# Mutating a minibinder against a RimI-like acetylase

The target is the ribosomal protein S18 acetylase RimI-like enzyme from Actinomycetes.

Target sequence: MTLLIRDGAPDDAEALTALLRRSRSVAMPWLASPHDEAATRWWMAHVVLAGQRVRVALDGGRVVGFAAVDGDWLAQLYVDPDHQGAGVGRALLDDAVRARPEGLSLRVFQRNIRARHFYEAAGFTLVDEDDGSRNEEREADCTYTWSPP

Starting binder: DRAAELAERLFAEAEREYREWAASEGGSAYSPEEERRFLESLRAFLRRYAIYLEAGDPNRFMSRV

Nothing here is measured: all structures and effects on binding are model predictions.

## Round 1: F38Y/R64Y

The F38Y/R64Y variant looks like a much better binder than the starting design in the prediction. In the binder's second helix, Y38 rests against target A38 just as phenylalanine does. In the binder's C-terminal loop, Y64 gives up arginine's salt bridges to target E137 and D141 but hydrogen bonds to D141, and still lies against target R107, V108, F109 and N135. A neutral ring may suit this mix of charged and nonpolar neighbors, though neither mutation is tested alone. Both carry forward into the running best.

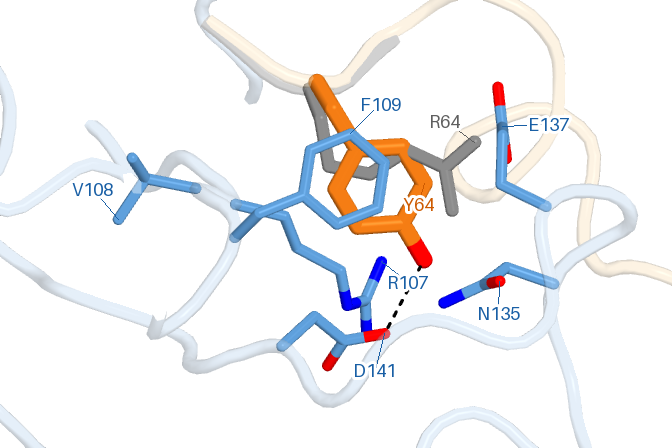
R64Y beside target R107, V108, F109, N135, E137 and D141, with the old side chain gray, the new one orange and target residues blue. In every panel, a dashed line is a polar contact in that particular model; the discussion ignores those that don't recur across predictions.

## Round 2: N59T/Y64R

The N59T/Y64R variant is predicted to associate with the target far less readily than the running best. In the binder's loop, T59 keeps asparagine's contact with target W73 and a hydrogen bond to R107. The restored R64 regains its salt bridge to target E137 but loses the hydrogen bond to D141. This fits a preference for tyrosine at 64, although threonine may share the responsibility. The pair is dropped.

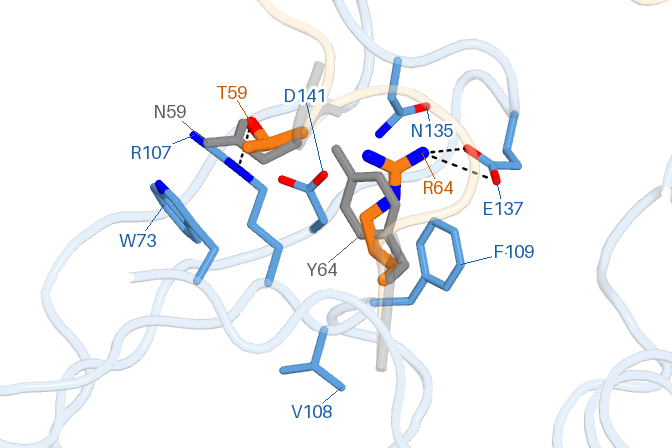
N59T/Y64R with target W73, R107, F109, E137 and D141.

## Round 3: L42W

Carrying L42W, the binder is expected to be much weaker than the running best. Binder L42, in the second helix, sits against a tryptophan on a target helix that happens to share its number, W42. The variant has no reliable bound structure, so its contacts cannot be read. A second bulky indole plausibly does not fit between the helices, and leucine stays.

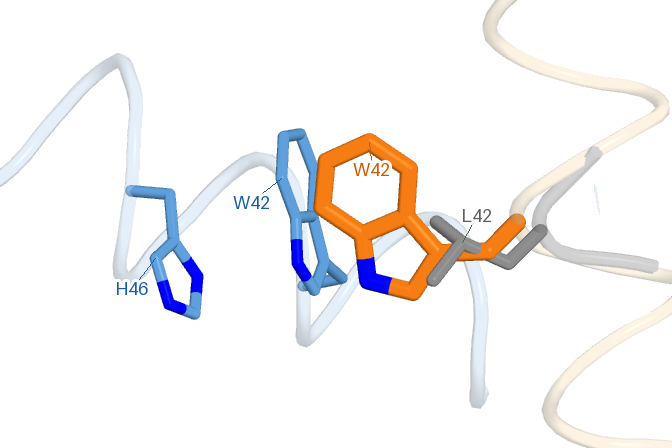
L42W overlaid on the earlier design's pose, near target W42 and H46.

## Round 4: S41R/L42F

With S41R/L42F, the modelled binder may well bind the target far less avidly. Binder R41 replaces serine's hydrogen bond to target D36 with a salt bridge, while binder F42 touches target A39 as well as W42. These apparent gains do not explain the result. Crowding by two larger side chains is possible, and would agree with round 3. Neither is kept.

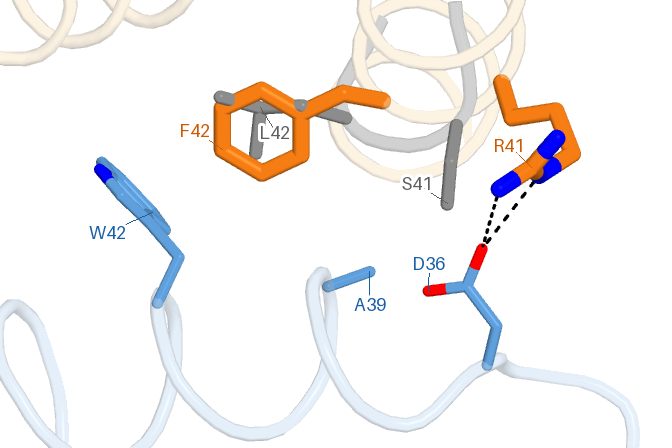
S41R/L42F with target D36, A39 and W42.

## Round 5: R60K/S63R

With R60K/S63R, the binder's predicted hold on the target loosens. Binder R60, in the loop, bridges target D130 and D141 despite lying close to the positive R107 and R134. Lysine keeps only the D141 bridge. Binder R63 retains serine's contact with target A75 and adds a salt bridge to D70. Arginine's broad guanidinium group may be better at spanning two acids from position 60, but a cost from R63 cannot be excluded. The running best stands.

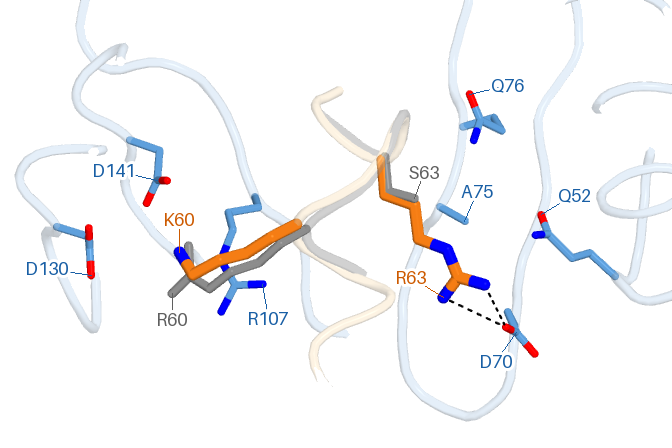
R60K/S63R with target D70, A75, R107, D130 and D141.

## Round 6: R48Q/Y64E

Against the running best, the predicted binding of R48Q/Y64E is judged far worse. Binder R48, in the second helix, touches target H35 and pairs with E136, and glutamine cannot form that salt bridge. Glutamate at 64 would replace the ring with a negative charge near target E137 and D141, where repulsion is likely. The model cannot place this variant with confidence, so that explanation rests on the earlier structure. Both mutations are discarded.

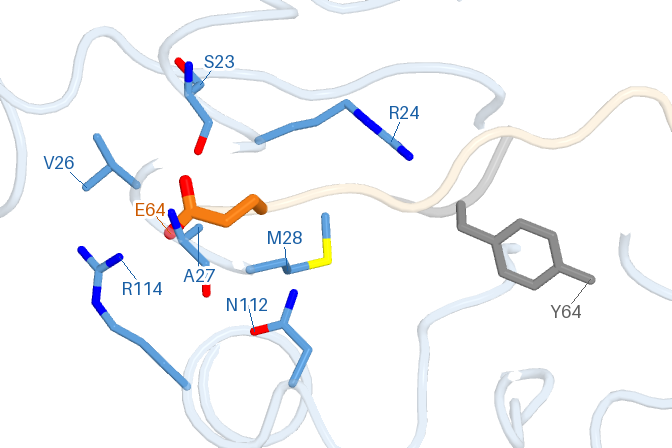
Y64E overlaid on the earlier design's pose, with target S23, R24, M28, N112 and R114.

## Round 7: L42V

The L42V variant looks like a better binder than the running best, as modelled. The shorter valine still meets target W42. One helical turn along, binder F45 now reaches that tryptophan too, and binder D57 gains a salt bridge to target R134. A smaller side chain at 42 may let the helices settle together, consistent with the poor showing of both aromatic variants there. L42V joins the running best.

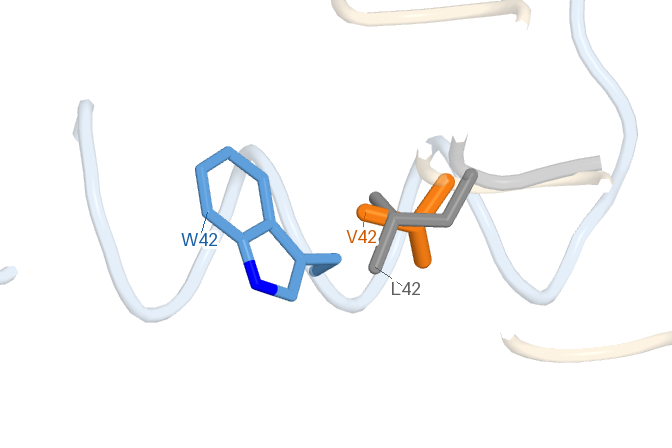
L42V next to target W42.

## Round 8: A14K/S41N

The A14K/S41N variant is computed to associate far less readily than the running best. Binder A14, in the first helix, lies against target W42, and binder S41 hydrogen bonds to target D36. No dependable pose emerges once they change. A long, charged lysine may fit poorly in alanine's place, and asparagine may not reproduce serine's bonding geometry, but the two effects cannot be separated. Both small residues stay.

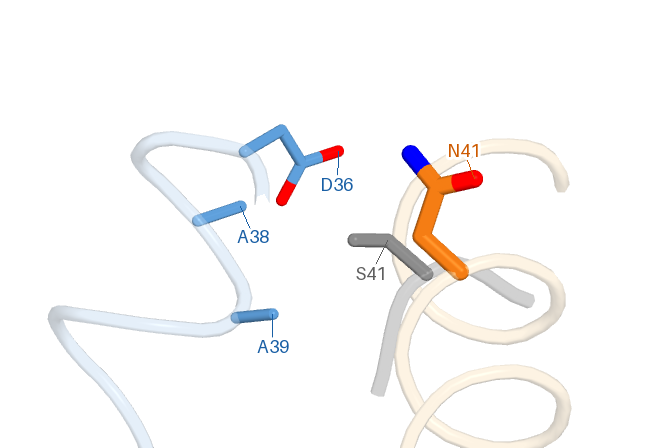
S41N overlaid on the earlier design's pose, near target D36, A38 and A39.

## Round 9: F45L

Carrying F45L, the binder is probably far weaker than the running best, according to the model. Binder F45 projects from the second helix into a patch formed by target H35, A39, W42 and W43. Leucine is also hydrophobic, but smaller, and the variant's placement is too uncertain to interpret. Reduced coverage of the patch may matter in this particular sequence. F45 is retained.

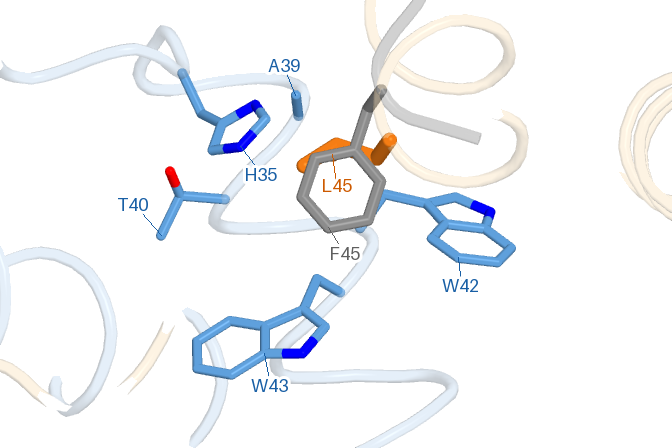
F45L overlaid on the earlier design's pose, among target H35, A39, T40, W42 and W43.

## Round 10: F45T

With F45T, the binder may well bind far less avidly, the prediction suggests. Threonine touches and hydrogen bonds to target H35 but no longer reaches A39, W42 or W43. Binder F61 picks up a contact with target W43, while the bridge from binder D57 to target R134 disappears. One polar bond seems a poor exchange for covering two tryptophans, and the mutation is dropped.

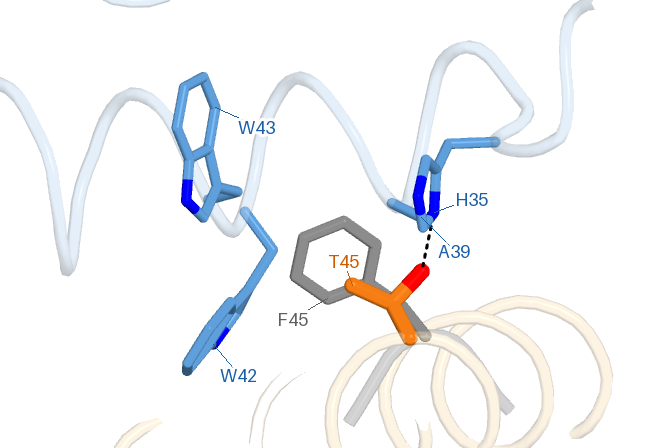
F45T with target H35, A39, W42 and W43.

## Round 11: Y52D/N59G

With Y52D/N59G, the computed hold on the target loosens sharply. Binder Y52, in the second helix, hydrogen bonds to the backbone of target E136. Binder N59 lies against target W73 and bonds to R107 through both backbone and side chain. The variant yields no trustworthy complex. Aspartate would be short and negative near an acidic residue, and glycine would remove a bonding side chain and make the loop more flexible. Either could be costly, and neither is kept.

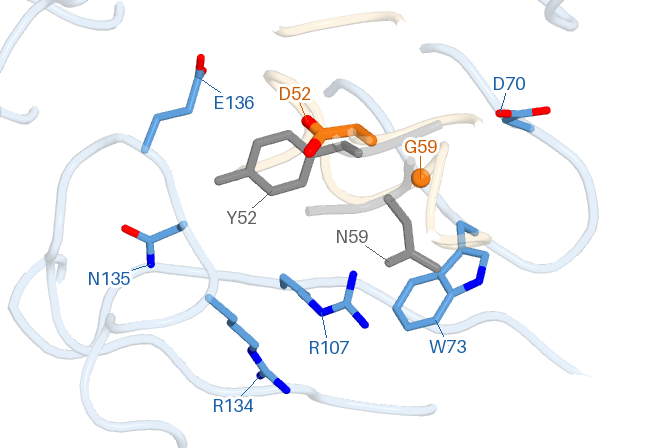
Y52D/N59G with target W73, R107, R134, N135 and E136.

## Round 12: F45R/M62S

The predicted binding of F45R/M62S is judged much worse than that of the running best. Binder F45 and the loop residue M62 both cover target H35 and W43, and M62 also makes a backbone hydrogen bond to target Q76. The new binding mode is unresolved. Substituting a charged and a small polar side chain presumably strips this patch of nonpolar partners from two sides. The running best is unchanged.

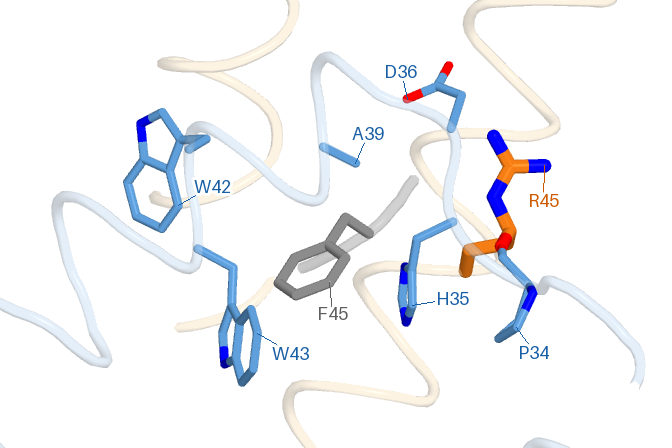
F45R with target H35, D36, A39, W42 and W43.

## Round 13: Y49L/R60N

In the model, Y49L/R60N looks like a far worse binder than the running best. In the second helix, leucine loses binder Y49's contact with target V47 and finds no lasting replacement. Binder N60 only grazes its surroundings, forfeiting the salt bridges to target D130 and D141, and binder N59 loses a hydrogen bond to target R107. As in round 5, weaker pairing at 60 accompanies a poorer prediction, again alongside a second mutation. Both are set aside.

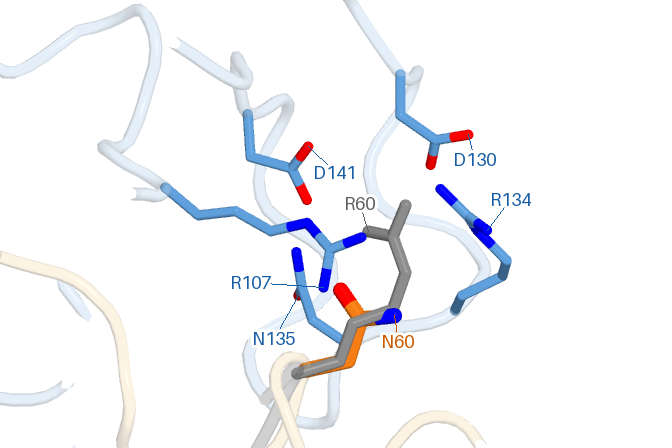
R60N with target R107, D130, R134, N135 and D141.

## Round 14: R48A

The R48A variant is expected to associate more readily than the running best. Alanine gives up the salt bridge to target E136 and hardly reaches either it or H35. Binder M62 also loses its contact with target H35. These losses do not explain the gain, though alanine favors helices and has no long side chain to immobilize. Since the bridge appears dispensable, Y64E becomes the likelier cause of the drop in round 6. R48A enters the running best.

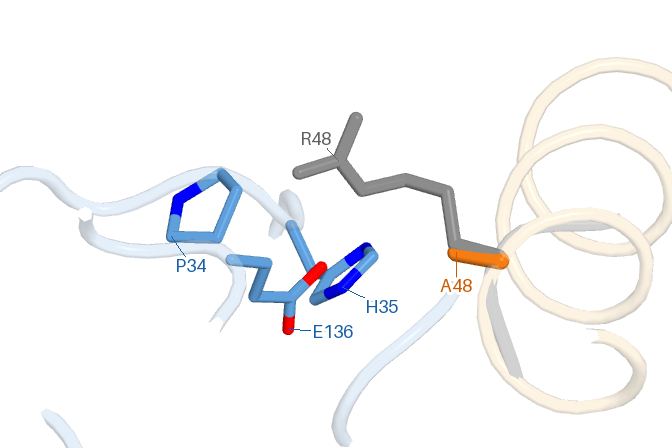
R48A with target P34, H35 and E136.

## Round 15: L10I/F45L

Carrying L10I/F45L, the binder is predicted to be much weaker than the running best. Position 10, in the binder's first helix, makes no consistent contact with the target as either residue. Binder L45 keeps target H35, A39 and W43 but misses W42, and binder V65 loses target A75. Isoleucine, branched close to the backbone, might disturb the binder's own helices, while leucine might underfill the patch. The pair is not adopted.

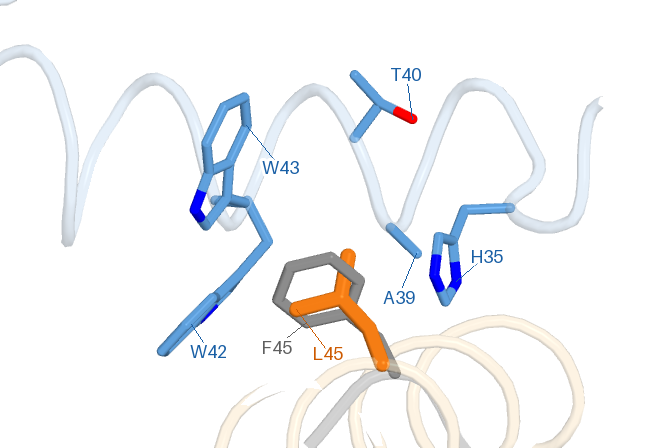
F45L among target H35, A39, T40, W42 and W43.

## Round 16: F45L

With F45L alone, the modelled binder may well bind the target about as avidly as before. Leucine now touches all four of phenylalanine's partners, target H35, A39, W42 and W43, and binder M62 adds contacts with target H35 and T40. This points to L10I, alone or in combination, as the liability in round 15. Round 9 tests the same mutation with R48 still present, so tolerance of leucine appears to depend on the surrounding sequence. With no gain, F45 stays.

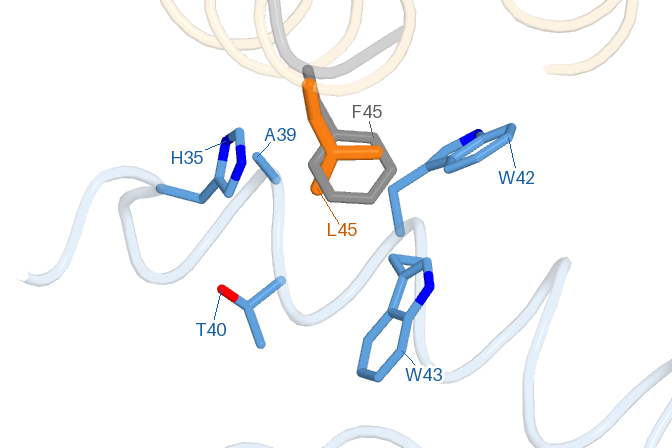
F45L with target H35, A39, T40, W42 and W43.

## Round 17: A48I/M62I

With A48I/M62I, the predicted hold on the target loosens greatly. Binder I48, like alanine, only brushes target H35 and E136. Binder I62 keeps the contact with target W43 and the backbone bond to Q76, and adds H35. Elsewhere, binder N59 loses both hydrogen bonds to target R107, and binder V65 loses target A75. Branching at 62 may shift the loop, although I48 could contribute. Neither is kept.

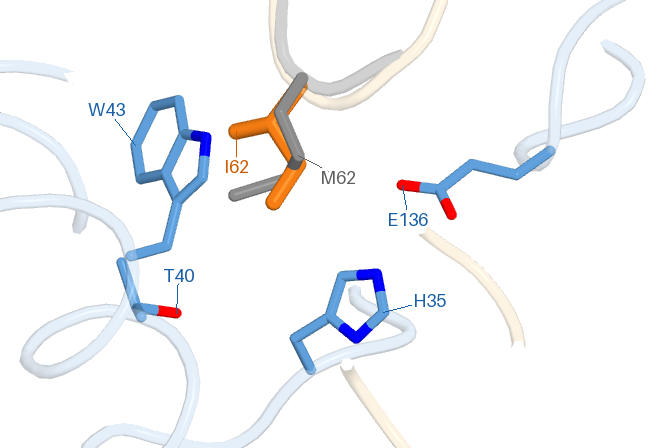
M62I with target H35, T40, W43 and E136.

## The final design

The best design overall comes from round 14 and carries F38Y/L42V/R48A/R64Y. It is predicted to bind far better than the start, with a confidently modelled interface.

Final binder: DRAAELAERLFAEAEREYREWAASEGGSAYSPEEERRYLESVRAFLRAYAIYLEAGDPNRFMSYV

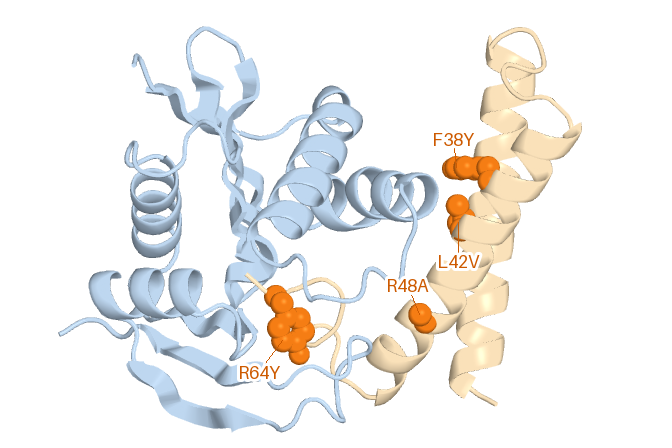
The whole final complex, with the target pale blue, the binder pale orange and the side chains that differ from the start as orange spheres.

## What this target wants

Along the target helix bearing W42 and W43, the predictions favor close nonpolar packing. Binder 42 does best as the compact valine and poorly in both aromatic variants. Binder 45 needs a sizeable hydrophobic side chain: phenylalanine throughout, or leucine when alanine occupies 48. Binder A14, Y38, L46, Y49 and M62 complete this surface, edged by hydrogen bonds from binder S41 to target D36 and from binder E17 to target H46.

Against the target's strands, the predictions favor keeping the binder's C-terminal loop in place. The favored designs have a neutral aromatic at 64, arginine at 60 to span target D130 and D141, and asparagine at 59 to bond with target R107. These preferences all come from paired mutations and are correspondingly less certain. Binder V65, never mutated, nestles among target L74, L77, L106 and Y119 and pairs its backbone with R107. Nearby, binder Y52 bonds to the backbone of target E136.

The predictions argue against bulk at binder 42 and polar residues at 45, and more tentatively against charge at 64, larger residues at 14 and 41, and isoleucine at 10. A salt bridge alone is no reason to choose a residue: both variants that add one at 41 or 63 are predicted to bind worse, while alanine is favored over the bridging arginine at 48.